Biochemist: A proline sits just past a helix on our target, a nuclear transport factor 2 family protein from Flavobacterium. The target sequence is: MKIKTVCADKMILQSISESSVKGNKLSNESAAEFYKSIATIPSTMKFQEKILSYNIQIDGTMAHVWTPYEFYLNDKLSHTGVNTFTLFKEKDSWKIIYLIDTRRK

The starting antibody Fv is: VH: EVQLQQSGAELVKPGASVKLSCTASGFVSRYMLIHWVKQRPEQGLEWIGRILIYYGDIKYDPKFQGKATITADTSSNSAYLQLSSLTSEDTAVYYCSREEGDRPLLYWGQGTLVTVSA VL: DIQMTQSPSSLSASLGGKVTITCKASQDIKNYLAWYQHKPGKGPRLLIHYASTLQPGIPSRFSGSGSGRDYSFSISNLEPEDIATYYCLQYGSGSTFGGGTKLEIK

Folding the sequences together gives this model.
Amino acid sequence: MKIKTVCADKMILQSISESSVKGNKLSNESAAEFYKSIATIPSTMKFQEKILSYNIQIDGTMAHVWTPYEFYLNDKLSHTGVNTFTLFKEKDSWKIIYLIDTRRK
Amino acid sequence: EVQLQQSGAELVKPGASVKLSCTASGFVSRYMLIHWVKQRPEQGLEWIGRILIYYGDIKYDPKFQGKATITADTSSNSAYLQLSSLTSEDTAVYYCSREEGDRPLLYWGQGTLVTVSA
Amino acid sequence: DIQMTQSPSSLSASLGGKVTITCKASQDIKNYLAWYQHKPGKGPRLLIHYASTLQPGIPSRFSGSGSGRDYSFSISNLEPEDIATYYCLQYGSGSTFGGGTKLEIK
Repeated sequence: MKIKTVCADKMILQSISESSVKGNKLSNESAAEFYKSIATIPSTMKFQEKILSYNIQIDGTMAHVWTPYEFYLNDKLSHTGVNTFTLFKEKDSWKIIYLIDTRRK
Repeated sequence: EVQLQQSGAELVKPGASVKLSCTASGFVSRYMLIHWVKQRPEQGLEWIGRILIYYGDIKYDPKFQGKATITADTSSNSAYLQLSSLTSEDTAVYYCSREEGDRPLLYWGQGTLVTVSA
Repeated sequence: DIQMTQSPSSLSASLGGKVTITCKASQDIKNYLAWYQHKPGKGPRLLIHYASTLQPGIPSRFSGSGSGRDYSFSISNLEPEDIATYYCLQYGSGSTFGGGTKLEIK
């Protein structure tokens, strides 16, 4: 799908879940697990991510993107955080090689 | 591959509470929904509610508001059903089930029998 | 919330025959309707989702149809293994099971 065309084959994915009750947790996900997860999104659920801003730094064929976000489930705010992307330019296109996000309520 | 393992049978007294568990294994997704379903003899199946484990989004059938409390633990890929103020009407088999993509309630646990007896 | 009326509550039919079960929703459920088979000692099995889409591995003698509020489920060429209780489920807004139909084969 669309996500696979912008992600590198060996993309590394991590997520940080912050909770004052349950503690902070780091999780890892393979690219294959990520793609399969997207295919399993419930068709009766409405997921919306609102990107609040983009901060981009580029050094040659590397880019880093910092995007604060709000995530909505069925039009109600579920959590917030920041996405970070590290990209590598292959030939004519930028590919995501590393993604880590935070999420908190 | 995908499996849902439920906790064991419970024998409890009227007025008490009980907490049932359901643990997902095999392929696990952050978009995983776990549903709870009640089955009484001769009464058929009743949907209790569901939780989107990783985001904590919960929906209940109105009939079970106040009776049932659904929670989750993301670190163990588990959902829980707590039933309060138990009566004989709560004697049933309780199933958990996993919705996935376009397919509702696709994978099912083995069921947990709850017996409420004085 | 959405109510589901399933008819009939019980059925008896001959081997090789055909049966039809109906479900009516209290409002338009936009084809978010599934059919389940439930046998004692086992969890329910999904047969059909989105009104008419047959689950992989389910024989084509099972079928579903309908739209809006009115949905039907049929089994043709009845076999002994089809003895079960069948349920519809709306899943467009929360979820609601129909009352079930107990099928016996004589």

How does it meet that site?

Structural biologist: VH Leu33 rests against that proline, target Pro42. VH Phe27, Ser29 and Tyr31 line the helix, CDR-H2 covers target Phe47, Phe71 and Leu73, and VL reaches target Thr44. Numbering is sequential along each chain. All structures, gains, losses and neutral results here are computed estimates, not measurements.

Biochemist: VH Arg30 forms a salt bridge with target Glu29 but lies near target Arg103, another positive charge. What's the likely effect of R30K?

Structural biologist: Likely no real change, so arginine stays. Lysine only grazes target Glu29, Ser37 and Arg103, while VH Glu99 meets target Pro42. Lost attraction and eased repulsion may cancel.

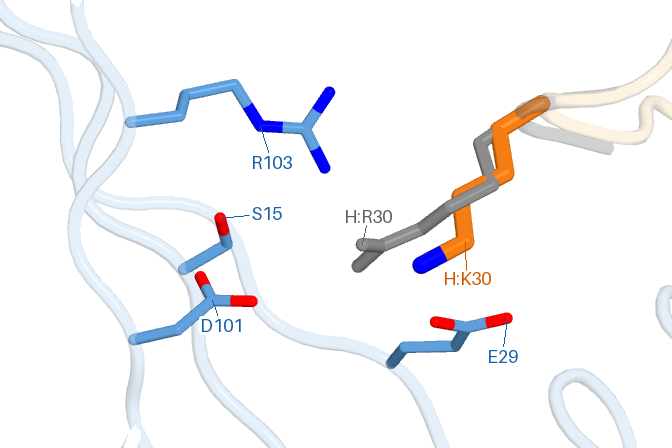
VH R30K, with the old side chain gray, the new one orange, and target Ser15, Glu29, Asp101 and Arg103 blue. Throughout, dashed lines are the polar contacts of just the one model drawn; the description keeps to bonds found in a majority of the models.

Biochemist: VH Asp102 hydrogen-bonds to target Ser43. Does D102K improve binding, or is it a liability?

Structural biologist: Neither; it's predicted to be neutral and isn't kept. Lysine merely brushes that serine, suggesting the bond contributes little.

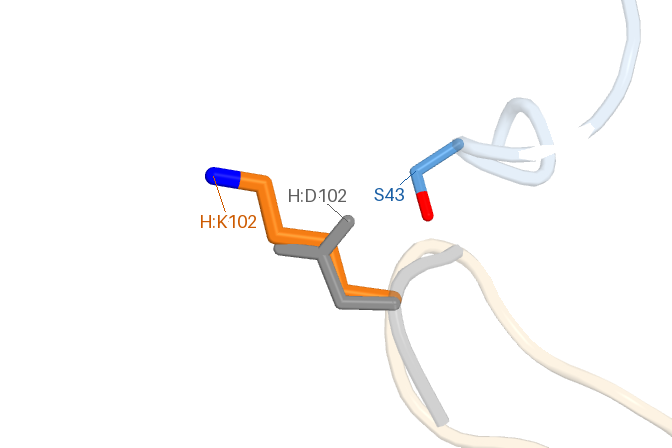
VH D102K beside target Ser43.

Biochemist: VH Gly101 hydrogen-bonds to target Thr40, backbone to backbone. What is the net effect of G101D?

Structural biologist: No net effect is predicted, and glycine remains. Aspartate loses the bond and skims target Ala39, Thr40 and Pro42. New contacts may compensate: VH Tyr54 bonds to target Ser15, VH Tyr55 meets target Phe47, and VH Asp102 bonds to the backbone of target Ser43.

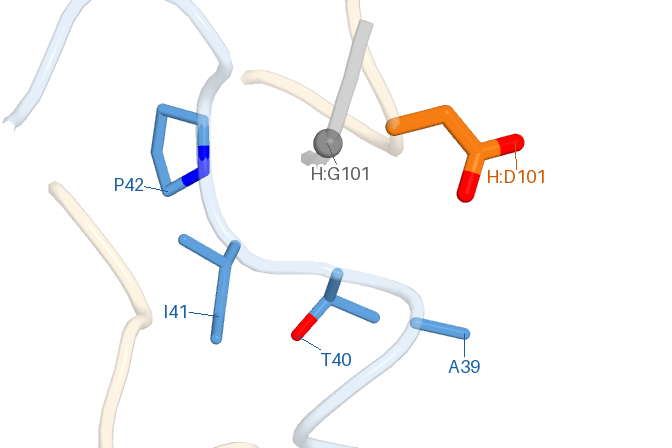
VH G101D with target Ala39, Thr40, Ile41 and Pro42.

Biochemist: VH Met32 has no lasting contact with the target. Does M32L weaken or strengthen the grip?

Structural biologist: It strengthens the predicted grip, and this variant becomes the current lead. Leucine also stays off the target, but neighbouring VH Tyr31 now rests against target Pro42. The branched side chain may help position CDR-H1.

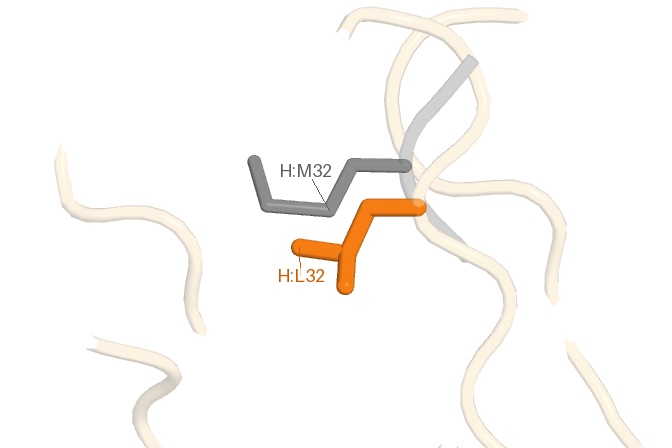
VH M32L, with no target residue near enough to draw.

Biochemist: VH Tyr54 also lacks a steady partner in the current lead. Does Y54G compromise recognition?

Structural biologist: Yes, predicted recognition is compromised, so tyrosine stays. Glycine finds no partner either, and VH Tyr31 leaves target Pro42, though VH Glu99 bonds to target Thr44. Glycine may make CDR-H2 too flexible.

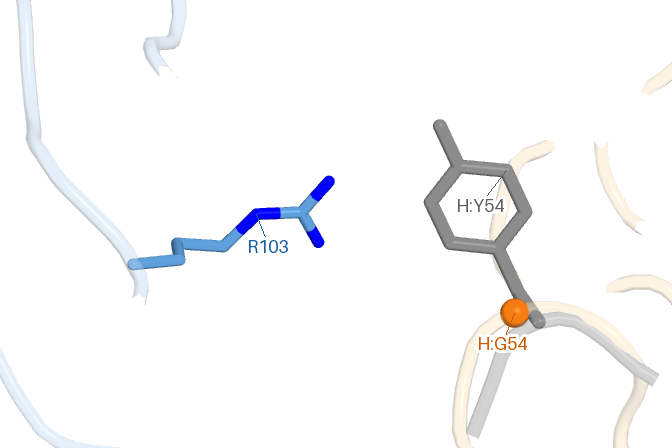
VH Y54G near target Arg103.

Biochemist: In the current lead, VH Gly101 bonds to the backbones of target Thr40 and Ser43. What's the verdict on G101N?

Structural biologist: Neutral: computed binding is unchanged, and it isn't adopted. Asparagine gives up those bonds and lightly touches target Ala39 and Thr40, while VH Phe27 slips off that threonine. New bonds from VH Asp102 to target Ser43 may make up the difference.

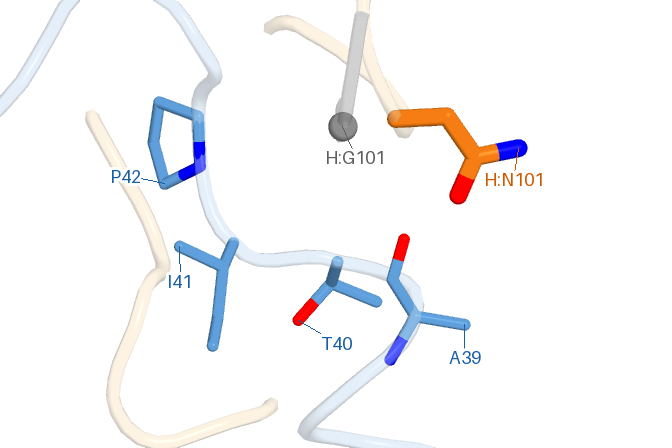
VH G101N with target Ala39, Thr40, Ile41 and Pro42.

Biochemist: VH Leu52 nestles against target Met45, Phe47 and Leu73. What's the likely effect of L52Q?

Structural biologist: Likely a loss in binding, so leucine stays. Glutamine keeps only a glancing contact with target Met45. VH Phe27 and Tyr31 lose target Thr40 and Pro42 respectively, although VH Asp102 bonds to target Ser43. A polar amide probably suits this greasy patch poorly.

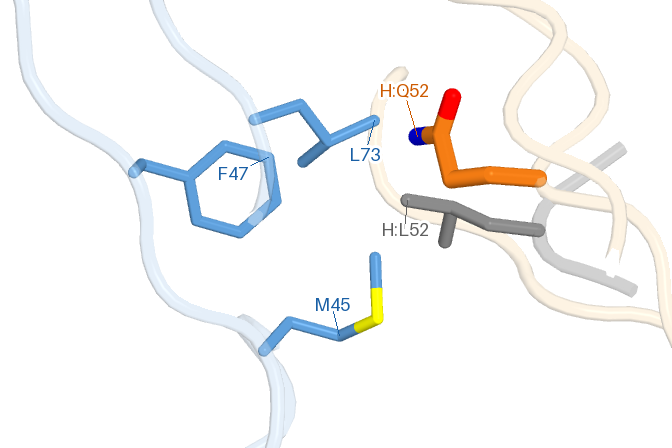
VH L52Q facing target Met45, Phe47 and Leu73.

Biochemist: VH Arg30 pairs with target Glu29, while VH Tyr54 has no regular partner. Does R30S/Y54F improve binding, or is it a liability?

Structural biologist: Neither, by prediction, and the current lead stands. Neither new residue holds the target. VH Tyr55 loses target His79, and VH Glu99 bonds to target Thr44. The salt bridge again seems dispensable, and a ring may suffice at VH 54, though the substitutions could mask each other.

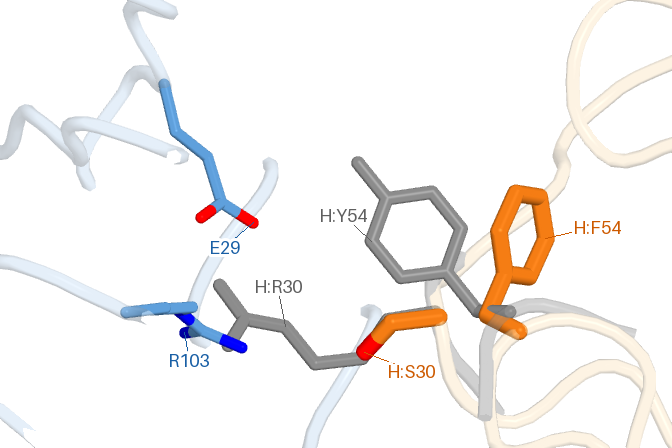
VH R30S/Y54F with target Glu29 and Arg103.

Biochemist: VH Gly101 bonds to target Thr40 and Ser43, and VL Tyr91 leans on target Thr44. What is the net effect of VH G101L/VL Y91H?

Structural biologist: A net loss in modelled binding, so both are dropped. Leucine keeps the backbone bond to target Ser43 but not Thr40, and histidine hardly reaches target Thr44. Added bulk or the smaller ring could be responsible; this variant can't separate them.

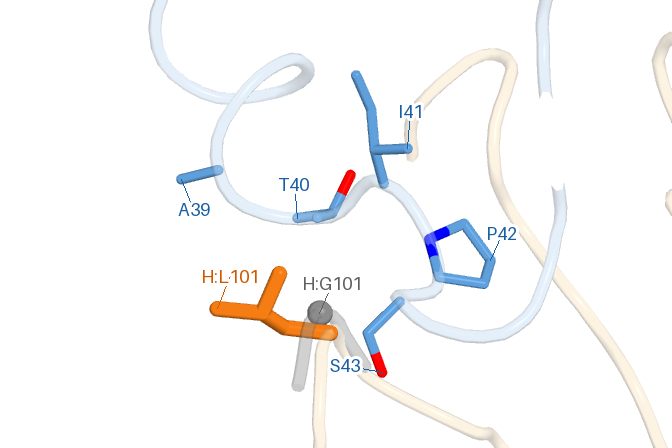
VH G101L alongside target Ala39 through Ser43.

Biochemist: VH Tyr31 lies against target Ser37, Ile41, Pro42 and Phe47. Does Y31T compromise recognition?

Structural biologist: Yes, recognition is expected to suffer, and tyrosine is retained. Threonine keeps the other partners and bonds to target Thr40, but misses the proline. VH Phe27 also loses target Ser37 and Thr40, and VH Leu52 loses target Met45. The large ring probably supports the surrounding packing in a way the new bond can't.

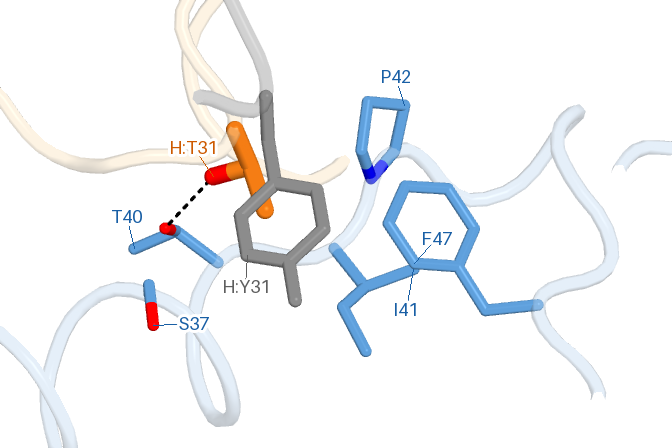
VH Y31T among target Ser37, Thr40, Ile41, Pro42 and Phe47.

Biochemist: Neither VH Ile53 nor VH Arg103 consistently touches the target. What's the verdict on I53P/R103Y?

Structural biologist: Favourable: predicted binding improves, and both join M32L in the current lead. Neither new residue engages the target, but the VH Tyr54 backbone now bonds to target Arg103, and VH Glu99 to target Thr44. Proline may stiffen CDR-H2, or tyrosine may settle CDR-H3; neither can be credited alone.

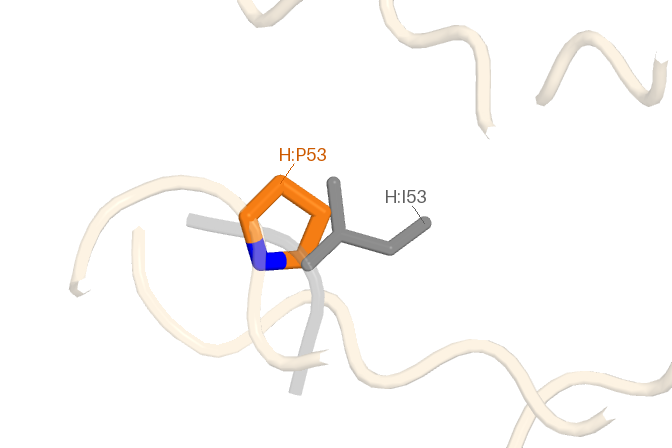
VH I53P, with no target residue close enough to show.

Biochemist: VL Ser95 makes no stable target contact. What's the likely effect of S95Y?

Structural biologist: Likely a gain in binding, and it's carried forward. Tyrosine hydrogen-bonds to target Thr44, probably spanning a gap too wide for serine. VH Leu33 gains packing against target Met45, and VH Glu99 against target Thr44. That apparently outweighs VH Leu52 leaving target Phe47 and VL Tyr32 leaving target Thr44.

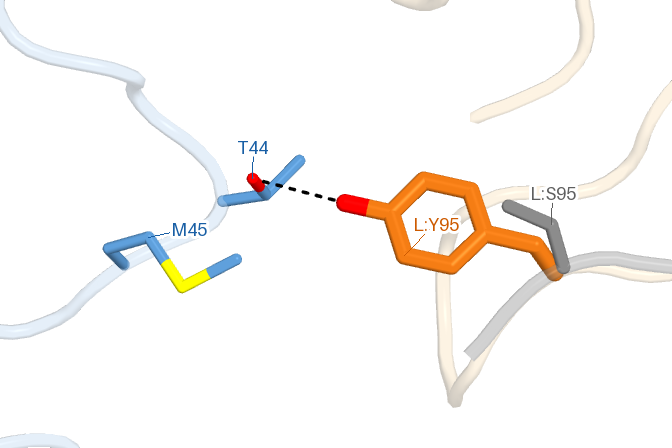
VL S95Y beside target Thr44 and Met45.

Biochemist: VH Gly101 still has its backbone bonds to target Thr40 and Ser43. Does G101E improve binding, or is it a liability?

Structural biologist: It's a predicted liability, so glycine stays. Glutamate keeps those bonds, adds another from its backbone to target Ser43, and presses against target Ala39 and Thr40. VH Tyr31 does lose target Pro42, but the contacts don't clearly explain the result.

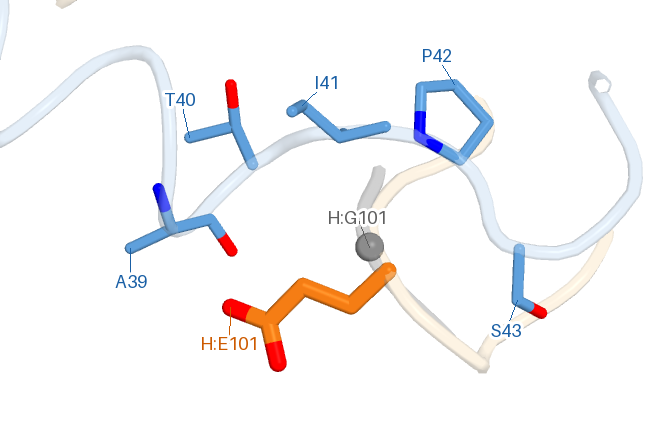
VH G101E alongside target Ala39 through Ser43.

Biochemist: VH Lys59 sits near the like charge of target Lys76. What is the net effect of giving the current lead K59R?

Structural biologist: No net effect is expected, and it isn't kept. Arginine leaves a positive charge near the same target lysine, so any repulsion presumably persists.

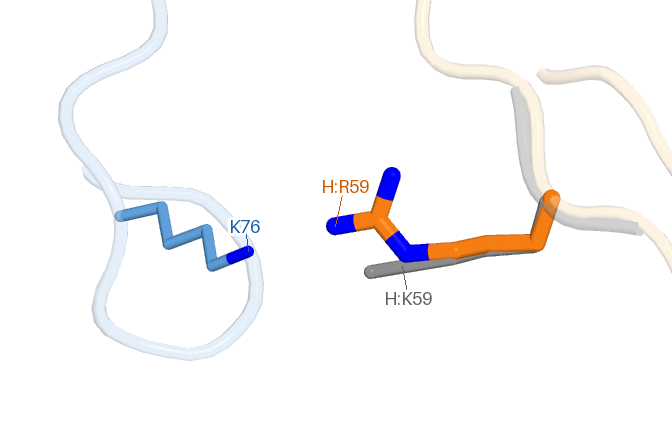
VH K59R near target Lys76.

Biochemist: VH Arg50 lies against target Met45. Does R50W weaken or strengthen the grip?

Structural biologist: It strengthens the modelled grip and enters the current lead. Tryptophan covers both target Met45 and Leu73. VH Asp57 gains a hydrogen bond to target Ser78 and a salt bridge to target Lys105, and the VH Gly101 backbone adds a bond to target Ser43. A broad aromatic face probably suits this nonpolar patch better than a charged group.

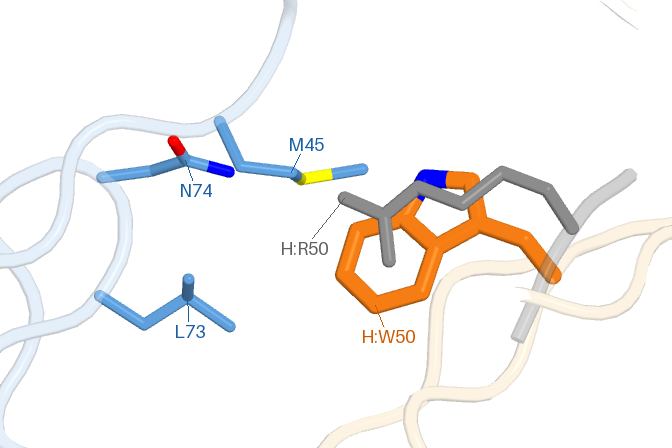
VH R50W with target Met45, Leu73 and Asn74.

Biochemist: Which design comes out best overall?

Structural biologist: The one carrying VH M32L/R50W/I53P/R103Y and VL S95Y. It is predicted to bind far better than the start, with a confidently modelled interface. Its sequence is: VH: EVQLQQSGAELVKPGASVKLSCTASGFVSRYLLIHWVKQRPEQGLEWIGWILPYYGDIKYDPKFQGKATITADTSSNSAYLQLSSLTSEDTAVYYCSREEGDYPLLYWGQGTLVTVSA VL: DIQMTQSPSSLSASLGGKVTITCKASQDIKNYLAWYQHKPGKGPRLLIHYASTLQPGIPSRFSGSGSGRDYSFSISNLEPEDIATYYCLQYGSGYTFGGGTKLEIK

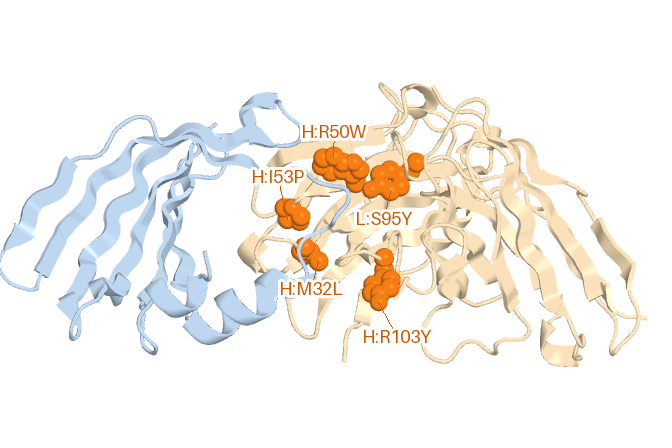
The final complex, with the target pale blue, the binder pale orange, and side chains that differ from the start as orange spheres.

Biochemist: So what does this target want from a binder?

Structural biologist: The predictions favour nonpolar cover over target Met45, Phe47 and Leu73, from tryptophan at VH 50 and leucine at VH 52. They favour tyrosine at VH 31, reaching from the helix to target Pro42 while VH Phe27 lies alongside. Around target Thr44, they favour a long hydrogen-bonding side chain, tyrosine, at VL 95, joining VL Tyr91 and VH Glu99. Residues off the interface seem to help too: VH Leu32, and VH Pro53 and Tyr103 taken together.

Biochemist: And what should it avoid?

Structural biologist: The predictions disfavour a polar amide at VH 52 and losing the ring at VH 31 or 54. At VH 101, glycine, aspartate and asparagine fare alike, but glutamate does worse despite extra contacts, as does leucine paired with VL His91. The substitutions tried at the charged positions VH 30, 59 and 102 change little, so the predictions favour fitting the hydrophobic patch and its adjoining loop over adjusting those charges.